The landmark of this site was a tyrosine set in a strand and followed almost at once by a run of acidic residues. It belonged to a TY-Chap domain-containing protein from an unclassified Nocardioides species, and helices carrying both greasy and acidic side chains flanked it.

Target sequence: MGNGWQAFGHRLLRELSELPVGASLLVSEPDPEPSPAPARKWWQFTANRPRAVPGCYLQFQRWEEVVRAECVSGAYRVVSESAHAELMALGWSDPATQPARWGTDNYVYDADPDELEPLADLCVQSLELIGAKADAAWTWRVTGSA

The binder was an antibody Fv, a heavy and a light variable domain.

Starting design: VH: QVQLQQSGPGLVKPSGTLSLTCAVSGASITRSNIWSWVRQSPGRGLEWIGGITSEGITYYSPSLKSRVTMSVDQPKNQFSLHLTSVTAADTAVYYCARLHAFYAYWGQGTLVTVSS VL: DIQLTQSPSSLSVSVGDRVTITCRASQAISKLVAWYQQKPGKAPKLLLYAVSKLKSGVPSRFSGSGSGTDFTLTISSLQPEDFATYYCQHNNLLIFFGGGTKVEIK

This is the structural model for those sequences.
């Protein structure tokens, strides 16, 4: 139902608007029924994403003049070729060709901090494309960093 | 806010090369964006020419692919367009742009005339 | 190769009129469809994205709809500042523009 995503998008916009410089936001769908763990790189044993999780998620890093968004990719769950193509068309960076210095295998999108409403809309559309459910028991975790 | 400032000559001879540069301010060109060129000929609509990522990945309009190259100069925070073998049909206003499904930023436009 | 055909190519209207502009794709496309307004001597300005979402600061008299091959932009009550040329756009790694619709004062 579009109303479920409308509420999610409104909350996402509020959370991003309130995110302090230096803080991060993780928005996670709970794991579905058990599935095989996807391949992981060694740095993914940190607190950011402590295990392979088949549920969908978004991560955000707030810097002074950039909000970096990440959307879970085929490194961690099945993303169809058509979903991948649509995510690329939305403007996400291709995980296969993005710089290693970004330190992630997720889709990346860098937004201006004053354009958060379109960013929230992008993220909602991206979650829909990869099969997330609006009525899932989403967890919303803000962590401070400096 | 992201701002795009264009530079380059406004007159090009037939069979020559059209060359334009776009300077980006308010954002690093190394961000996860695709940097585009669009043109608009007199009395015609907008035509996307192509785009380039900061890592040099290019996407070109099929109709122009054989004559277009684009490049990124990360230290100068700039990206450029080169269109070869120009004719009078290439006379247009050329824009650099950052185009996404959800955002659009445009340069000021440069009229390029192809004339003897 | 996707082609976007706008209609009409131009129209003459009065302030207060309802304006409807259509954009037809040569094949079914996703909802990554945007609408731009352009005034003479200026760069295009984004009005709507994702078929029907208003860009911040765009008046609510602008609306969009459609799916598949047929998309529309509607101005519910034309204002003097709305005389301009309107373009549809579709993004699929490549970018496609419609031919434009010039909205002129009658």
């Amino acid at each position: 139902m579009g109303n479920g995503w409308q509420a999610f998008g409104h909350r996402l916009l509020r959370e991003l608007s309130e995110l302090p410089v230096g803080a991060s936001l993780l928005v996670s769908e709970p794991d579905p029924e058990p599935s095989p763990a996807p391949a992981r790189k060694w740095w993914q044993f940190t607190a950011n994403r402590p295990r392979a999780v088949p549920g969908c998620y978004l991560q955000f890093q707030r810097w002074e003049e950039v909000v970096r968004a990440e959307c879970v990719s085929g490194a961690y769950r099945v993303v169809s070729e058509s979903a991948h193509a649509e995510l690329m068309a939305l403007g996400w960076s291709d995980p296969a060709t993005q710089p290693a210095r970004w330190g992630t295998d997720n889709y990346v999108y860098d937004a201006d901090p004053d354009e958060l409403e379109p960013l929230a809309d992008l993220c909602v559309q991206s979650l829909e494309l990869i099969g997330a459910k609006a009525d899932a028991a989403w967890t919303w975790r803000v962590t401070g960093s400096a | 806010q992201v701002q795009l400032q264009q530079s380059g000559p406004g007159l090009v001879k037939p069979s020559g090369t059209l060359s334009l540069t776009c300077a980006v301010s308010g954002a690093s060109i190394t961000r996860s964006n695709i940097w585009s060129w669009v043109r608009q000929s007199p009395g015609r609509g907008l035509e996307w020419i192509g785009g380039i990522t900061s890592e040099g990945i290019t996407y070109y309009s099929p109709s122009l692919k054989s004559r277009v190259t684009m490049s990124v100069d990360q230290p100068k925070n700039q990206f450029s367009l080169h269109l070869t073998s120009v004719t009078a049909a290439d006379t247009a206003v050329y824009y650099c742009a950052r185009l996404h499904a959800f955002y659009a930023y445009w340069g000021q436009g440069t009229l390029v005339t192809v004339s003897s | 190769d996707i082609q976007l055909t706008q209609s009409p190519s131009s129209l003459s209207v009065s302030v207060g009129d309802r304006v409807t502009i259509t954009c037809r794709a040569s094949q079914a496309i996703s909802k990554l469809v945007a609408w731009y307004q352009q005034k003479p001597g200026k760069a295009p300005k984004l009005l709507l994205y994702a078929v029907s979402k208003l860009k911040s600061g765009v008046p609510s008299r602008f609306s969009g709809s459609g799916s598949g091959t047929d998309f529309t932009l509607t101005i519910s009550s034309l204002q003097p500042e709305d005389f301009a040329t309107y373009y549809c756009q579709h993004n699929n790694l490549l970018i496609f523009f419609g031919g434009g619709t010039k909205v002129e004062i009658k």

The tyrosine was Tyr109, with Asp110, Ala111, Asp112, Asp114 and Glu115 close behind it. Met88, Ala89 and Leu90 formed a hydrophobic patch, and Glu117, Pro118, Asp121 and Leu122 lay on a neighbouring helix. Binder residues carry the prefix H: or L:, target residues carry none, and numbering runs sequentially along each chain. Every structure and every binding outcome described here was computed, not measured.

The first design combined H:S32M/H:Y103H/L:L93V. Predicted effect on affinity: strongly detrimental, so the incumbent stayed. In CDR-H1, H:Ser32 had packed on Trp102 and hydrogen-bonded to the backbone of Asp110. In CDR-H3, H:Tyr103 had packed on Tyr109 and Glu115, and in CDR-L3, L:Leu93 had packed on Met88. None of the replacements could be placed reliably in the model. Methionine cannot make serine's side-chain hydrogen bond, which may have contributed, but the three effects cannot be separated.

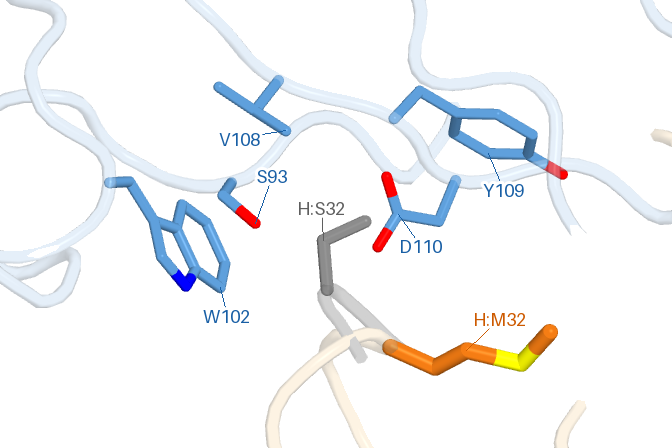
Close-up of H:S32M near target residues Trp102, Tyr109 and Asp110, with the old side chain in gray, the new one in orange and the target's residues in blue. The close-ups each come from a single predicted structure, whose polar contacts are dashed; the text follows the consensus of the predictions, so the two can differ.

The second design carried H:R31K/L:L32E/L:Y49R. With these mutations, the binder was predicted to rank far below the incumbent, which was kept. H:Arg31 in CDR-H1 had packed on Asp110 and formed a salt bridge with Asp112. L:Leu32 in CDR-L1 had covered Ala89 and Leu90, and L:Tyr49, a framework residue, had packed on and hydrogen-bonded to Asp121. The model gave no dependable position for the new side chains. One plausible factor was the glutamate, which put a charge where leucine had met a hydrophobic patch.

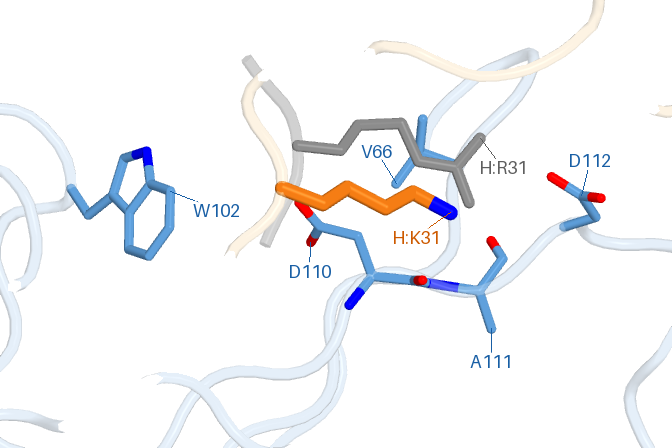
Close-up of H:R31K near target residues Val66, Asp110 and Asp112, with the variant laid onto the earlier design's pose.

Next came L:S30G/L:L32R/L:L93N, all in the light chain. For this variant, predicted affinity for the target fell plainly relative to the incumbent, which remained in place. L:Ser30 had made only a marginal contact with Glu86, whereas L:Leu32 had packed on Ala89 and Leu90, and L:Leu93 on Met88. The replacements had no trustworthy placement. Arginine and asparagine are both more polar than leucine, an inferred mismatch with that patch, though neither was tested alone.

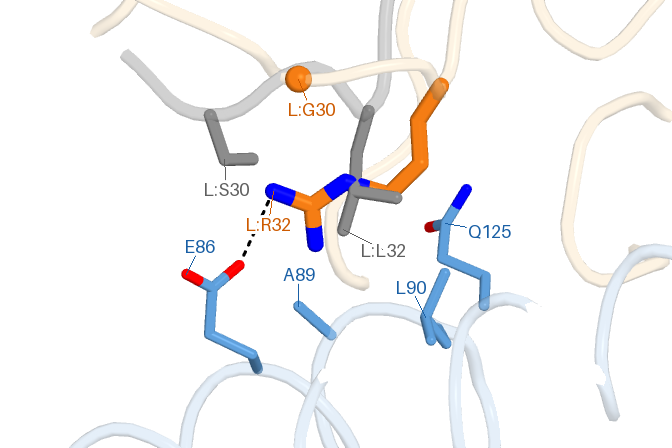
Close-up of L:L32R and L:S30G near target residues Glu86, Ala89 and Leu90.

The following design held a single mutation, H:N33Y in CDR-H1. Its predicted outcome for engagement of the target was a plain improvement, and it became the new incumbent. H:Asn33 had only grazed Asp110, while H:Tyr33 hydrogen-bonded to Asp112. The likely reason is size: tyrosine is larger than asparagine and still has a polar group to offer an acidic surface.

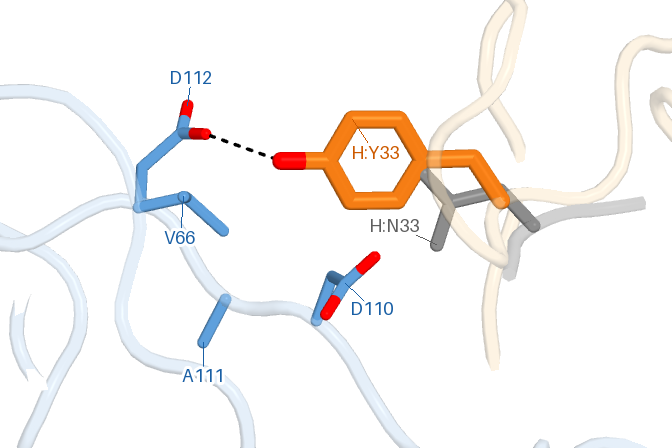
Close-up of H:N33Y near target residues Asp110, Ala111 and Asp112.

On that background came H:G26P/L:N91S/L:L93M. Edited this way, the binder was predicted to bind the target much less strongly, and the incumbent was retained. H:Gly26 in CDR-H1 had no lasting contact with the target, and L:Asn91 in CDR-L3 touched Ala89 only lightly. L:Leu93 now packed on both Met88 and Ala89. All three new residues were modelled without a settled position. Proline is more rigid than glycine and might have disturbed the loop, but the contacts do not show which mutation mattered.

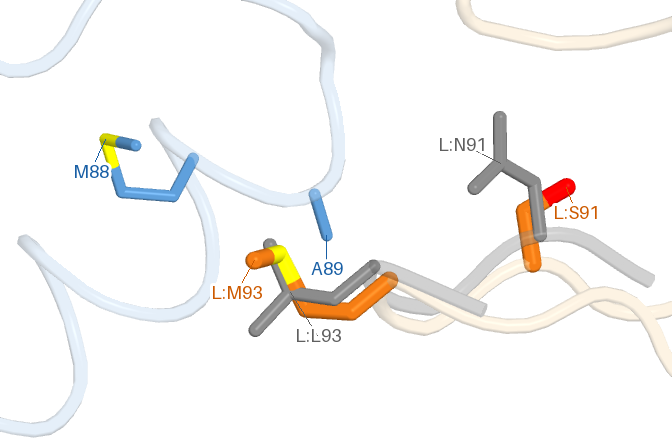
Close-up of L:L93M and L:N91S near target residues Met88 and Ala89.

The next combination was H:A101P/L:N91T/L:N92L. Predicted effect on affinity: strongly detrimental, with no change of incumbent. H:Ala101 in CDR-H3 had lightly touched Ala89 and Leu90, and both light-chain asparagines had brushed Ala89. The model could not fix the new residues against the target. Such slight contacts do not explain so large a predicted loss.

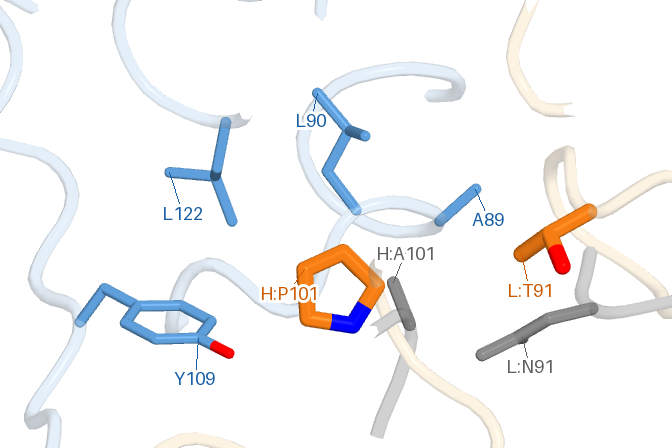
Close-up of H:A101P and L:N91T near target residues Ala89, Leu90 and Tyr109.

Then H:F102L/H:Y103R/L:N92T were introduced together. With them, the binder was expected to rank plainly below the incumbent, which stood. This time the contacts could be followed. H:Phe102 had packed on Leu90 and Leu122, and H:Leu102 packed on Pro118, Asp121 and Leu122. H:Tyr103 had packed on Pro118, but H:Arg103 packed on Glu115. L:Thr92 kept the faint touch on Ala89. The arginine lay near an acid, yet the design as a whole still lost; perhaps giving up two aromatic side chains cost more than the new contacts returned.

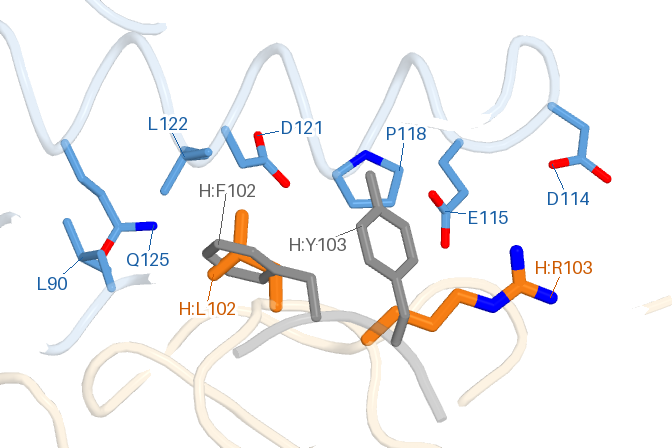
Close-up of H:F102L and H:Y103R near target residues Leu90, Glu115, Pro118 and Leu122.

The next design joined H:R31I/H:H100N/H:A104F. For this variant, predicted affinity for the target rose plainly, and it became the incumbent. H:Arg31 had packed on Val66 and Asp110, hydrogen-bonded to the backbone of Glu65 and formed a salt bridge with Asp112; H:Ile31 simply packed on Asp110 and Asp112. H:His100 in CDR-H3 had packed on and hydrogen-bonded to Tyr109, while H:Asn100 hydrogen-bonded to Glu115. Residue H:104 had no steady contact before or after. The whole pose shifted: H:Tyr33 gained packing on Asp112 and a hydrogen bond to Glu115, and H:Arg98 gained packing on Asp112. H:Phe102 left Leu90, and L:Leu93 left Met88. The gain, despite a lost salt bridge, may reflect this wider rearrangement, and no single mutation can claim it.

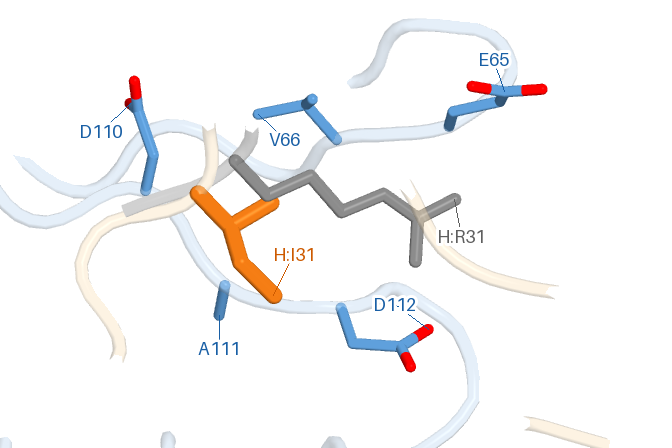
Close-up of H:R31I near target residues Glu65, Asp110 and Asp112, with the old binder laid onto the new pose.

H:Y103R was then tested alone. Its predicted outcome for engagement of the target was a large loss, and the incumbent held. H:Tyr103 had packed on Pro118, whereas the arginine found no reliable position. Replacing an aromatic ring with a charged chain probably forfeited that nonpolar contact.

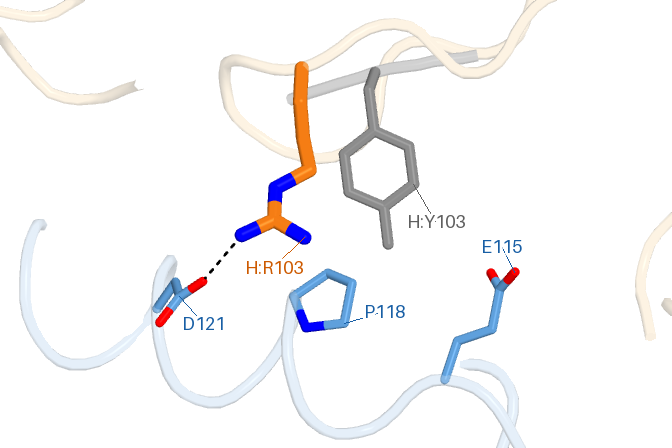
Close-up of H:Y103R near target residues Glu115, Pro118 and Asp121.

Another single mutation followed, H:Y33D. With this edit, the binder was predicted to bind the target much less strongly, so the incumbent was kept. H:Tyr33 had packed on Tyr109, Ala111 and Asp112, and had hydrogen-bonded to Glu115 and to the backbone of Asp112. The aspartate had no well-defined pose. A negative charge beside Asp112 and Glu115 would be expected to meet repulsion.

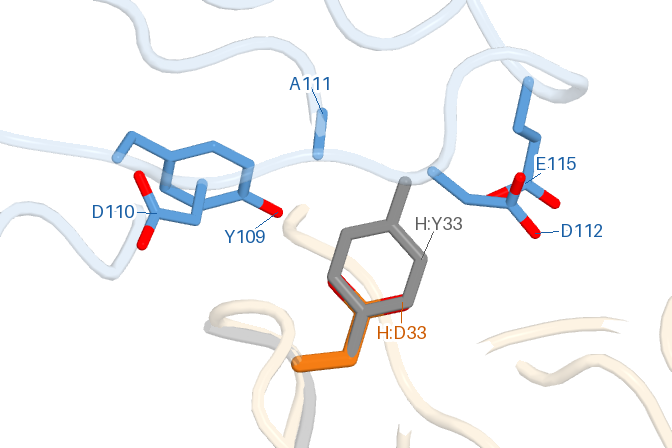
Close-up of H:Y33D near target residues Tyr109, Asp112 and Glu115, with the variant laid onto the earlier design's pose.

H:I31R/H:Y33N/H:N100H came next, leaving H:Phe104 as the only difference from the starting design. Predicted effect on affinity: plainly detrimental, and the incumbent stayed. H:Arg31 regained its salt bridge with Asp112, and H:His100 packed on Tyr109 and Pro118. But H:Asn33 kept only a hydrogen bond to Tyr109, and H:Arg98 lost its packing and salt bridge with Asp112. The new contacts evidently did not compensate in the prediction, though the three effects remain entangled.

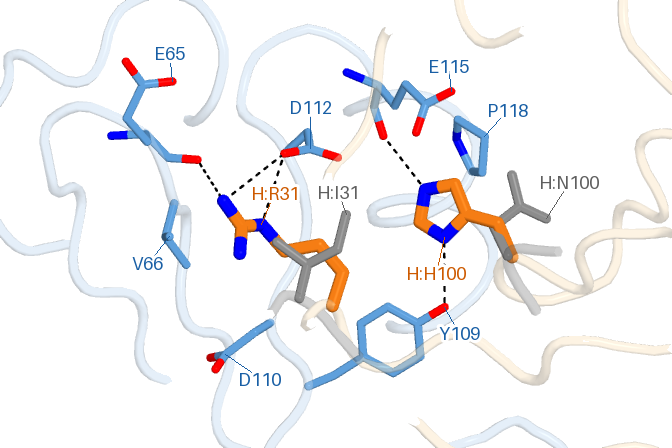
Close-up of H:I31R and H:N100H near target residues Glu65, Tyr109, Asp112 and Glu115.

The next design carried H:I31P/L:Y49M/L:L93E. The binder was predicted to rank far below the incumbent, which did not change. H:Ile31 had packed on Asp110 and Asp112, L:Tyr49 had packed on and hydrogen-bonded to Asp121, and L:Leu93 had packed on Ala89. None of the new residues was placed with confidence. Glutamate's charge suits a contact with alanine poorly, one possible contribution among three.

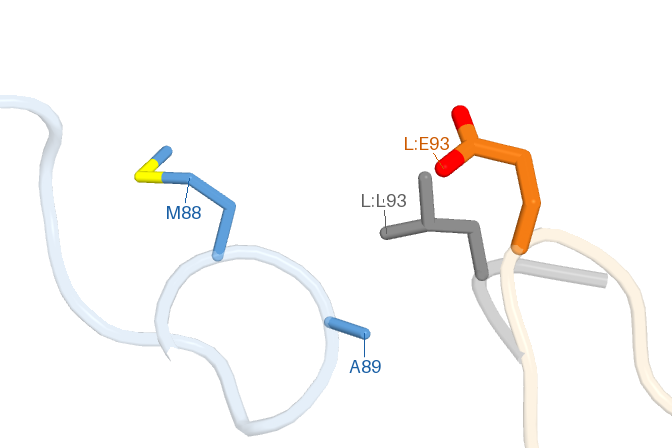
Close-up of L:L93E near target residues Met88 and Ala89, with the variant laid onto the earlier design's pose.

H:S32G/H:F102L/L:S56K followed. For this variant, predicted affinity for the target fell steeply, and the incumbent remained. H:Ser32 had packed on Tyr109 and Asp110, and bonded to the backbone of Asp110 through both its side chain and its own backbone. H:Phe102 had packed on Pro118, Asp121, Leu122 and Gln125, while L:Ser56 in CDR-L2 had barely met Glu117. The model lost a firm placement for all three. Glycine has no side chain to make serine's hydrogen bond, a likely but unisolated cost.

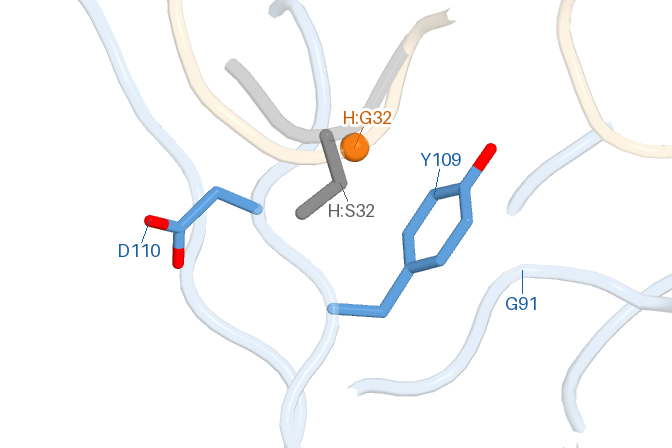
Close-up of H:S32G near target residues Gly91, Tyr109 and Asp110, with the variant laid onto the earlier design's pose.

H:S32D changed the same serine alone. Its predicted outcome for engagement of the target was a large loss, leaving the incumbent in place. The serine's contacts with Tyr109 and Asp110 gave way to an aspartate with no dependable pose. Here, too, a negative charge next to Asp110 was probably unwelcome.

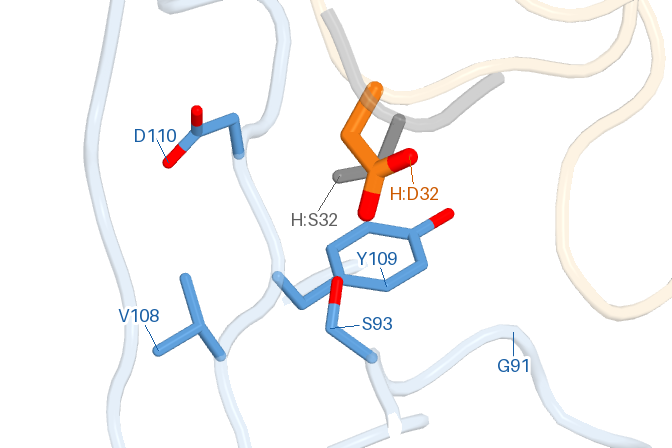
Close-up of H:S32D near target residues Tyr109 and Asp110, with the variant laid onto the earlier design's pose.

H:N100H was also tried by itself. With histidine there, the binder was predicted to bind the target much less strongly, and the incumbent was not replaced. H:Asn100 had hydrogen-bonded to Glu115; H:His100 instead hydrogen-bonded to Tyr109 and packed on Tyr109 and Pro118. Elsewhere, H:Tyr33 lost packing on Ala111 and Asp112, and H:Arg98 lost packing on Asp112. Those losses may have mattered, but with several contacts gained as well, they do not fully account for the size of the drop.

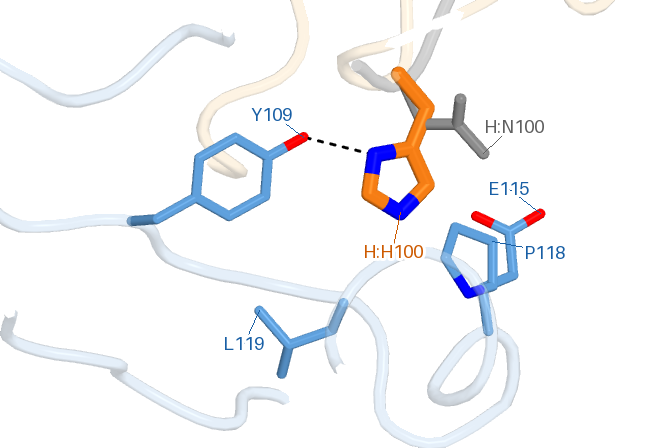
Close-up of H:N100H near target residues Tyr109, Glu115 and Pro118.

No further mutation was tried. The best design was therefore the one that carried H:R31I, H:N33Y, H:H100N and H:A104F, predicted to bind far better than the starting design.

Final design: VH: QVQLQQSGPGLVKPSGTLSLTCAVSGASITISYIWSWVRQSPGRGLEWIGGITSEGITYYSPSLKSRVTMSVDQPKNQFSLHLTSVTAADTAVYYCARLNAFYFYWGQGTLVTVSS VL: DIQLTQSPSSLSVSVGDRVTITCRASQAISKLVAWYQQKPGKAPKLLLYAVSKLKSGVPSRFSGSGSGTDFTLTISSLQPEDFATYYCQHNNLLIFFGGGTKVEIK

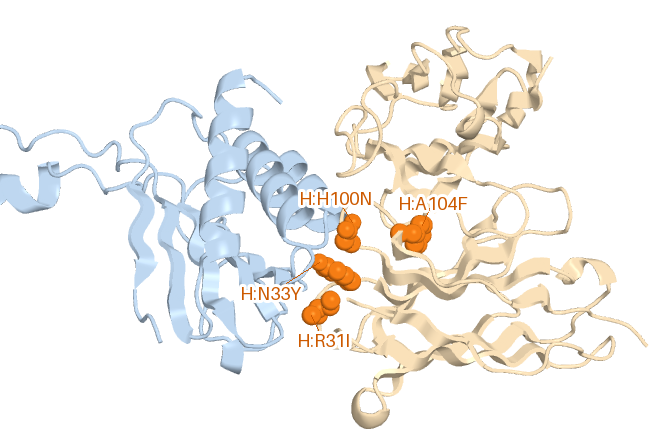
The whole final complex, with the target in pale blue, the binder in pale orange and the side chains that differ from the start as orange spheres.

What did this target want from a binder? The predictions favored a heavy chain that met the acidic stretch with neutral, polar or aromatic side chains. H:33 was best as tyrosine, reaching Tyr109, Asp112 and Glu115; aspartate there was strongly disfavored. H:32 called for a small side chain able to hydrogen-bond, and serine outperformed aspartate directly, with methionine and glycine losing only in combinations. H:100 favored asparagine over histidine once the pose had shifted. Isoleucine at H:31 belonged to the best design, but its own share was never isolated. H:Arg98, never mutated, supplied positive charge through predicted salt bridges with Asp112 and Glu115.

Around Pro118 and Leu122, the predictions favored aromatic side chains: tyrosine at H:103, where arginine alone was costly, and phenylalanine at H:102, where leucine lost only in company. On the light chain, leucines at L:32 and L:93 suited the hydrophobic patch, while L:Tyr49 and L:Lys53 met the acids on the helix. Every change tried at L:32, L:49 or L:93 came in a losing group, so keeping those residues is prudent rather than proven. Above all, the predictions advised against adding negative charge beside the acids, and against assuming that a positive charge near them would pay for a lost aromatic contact.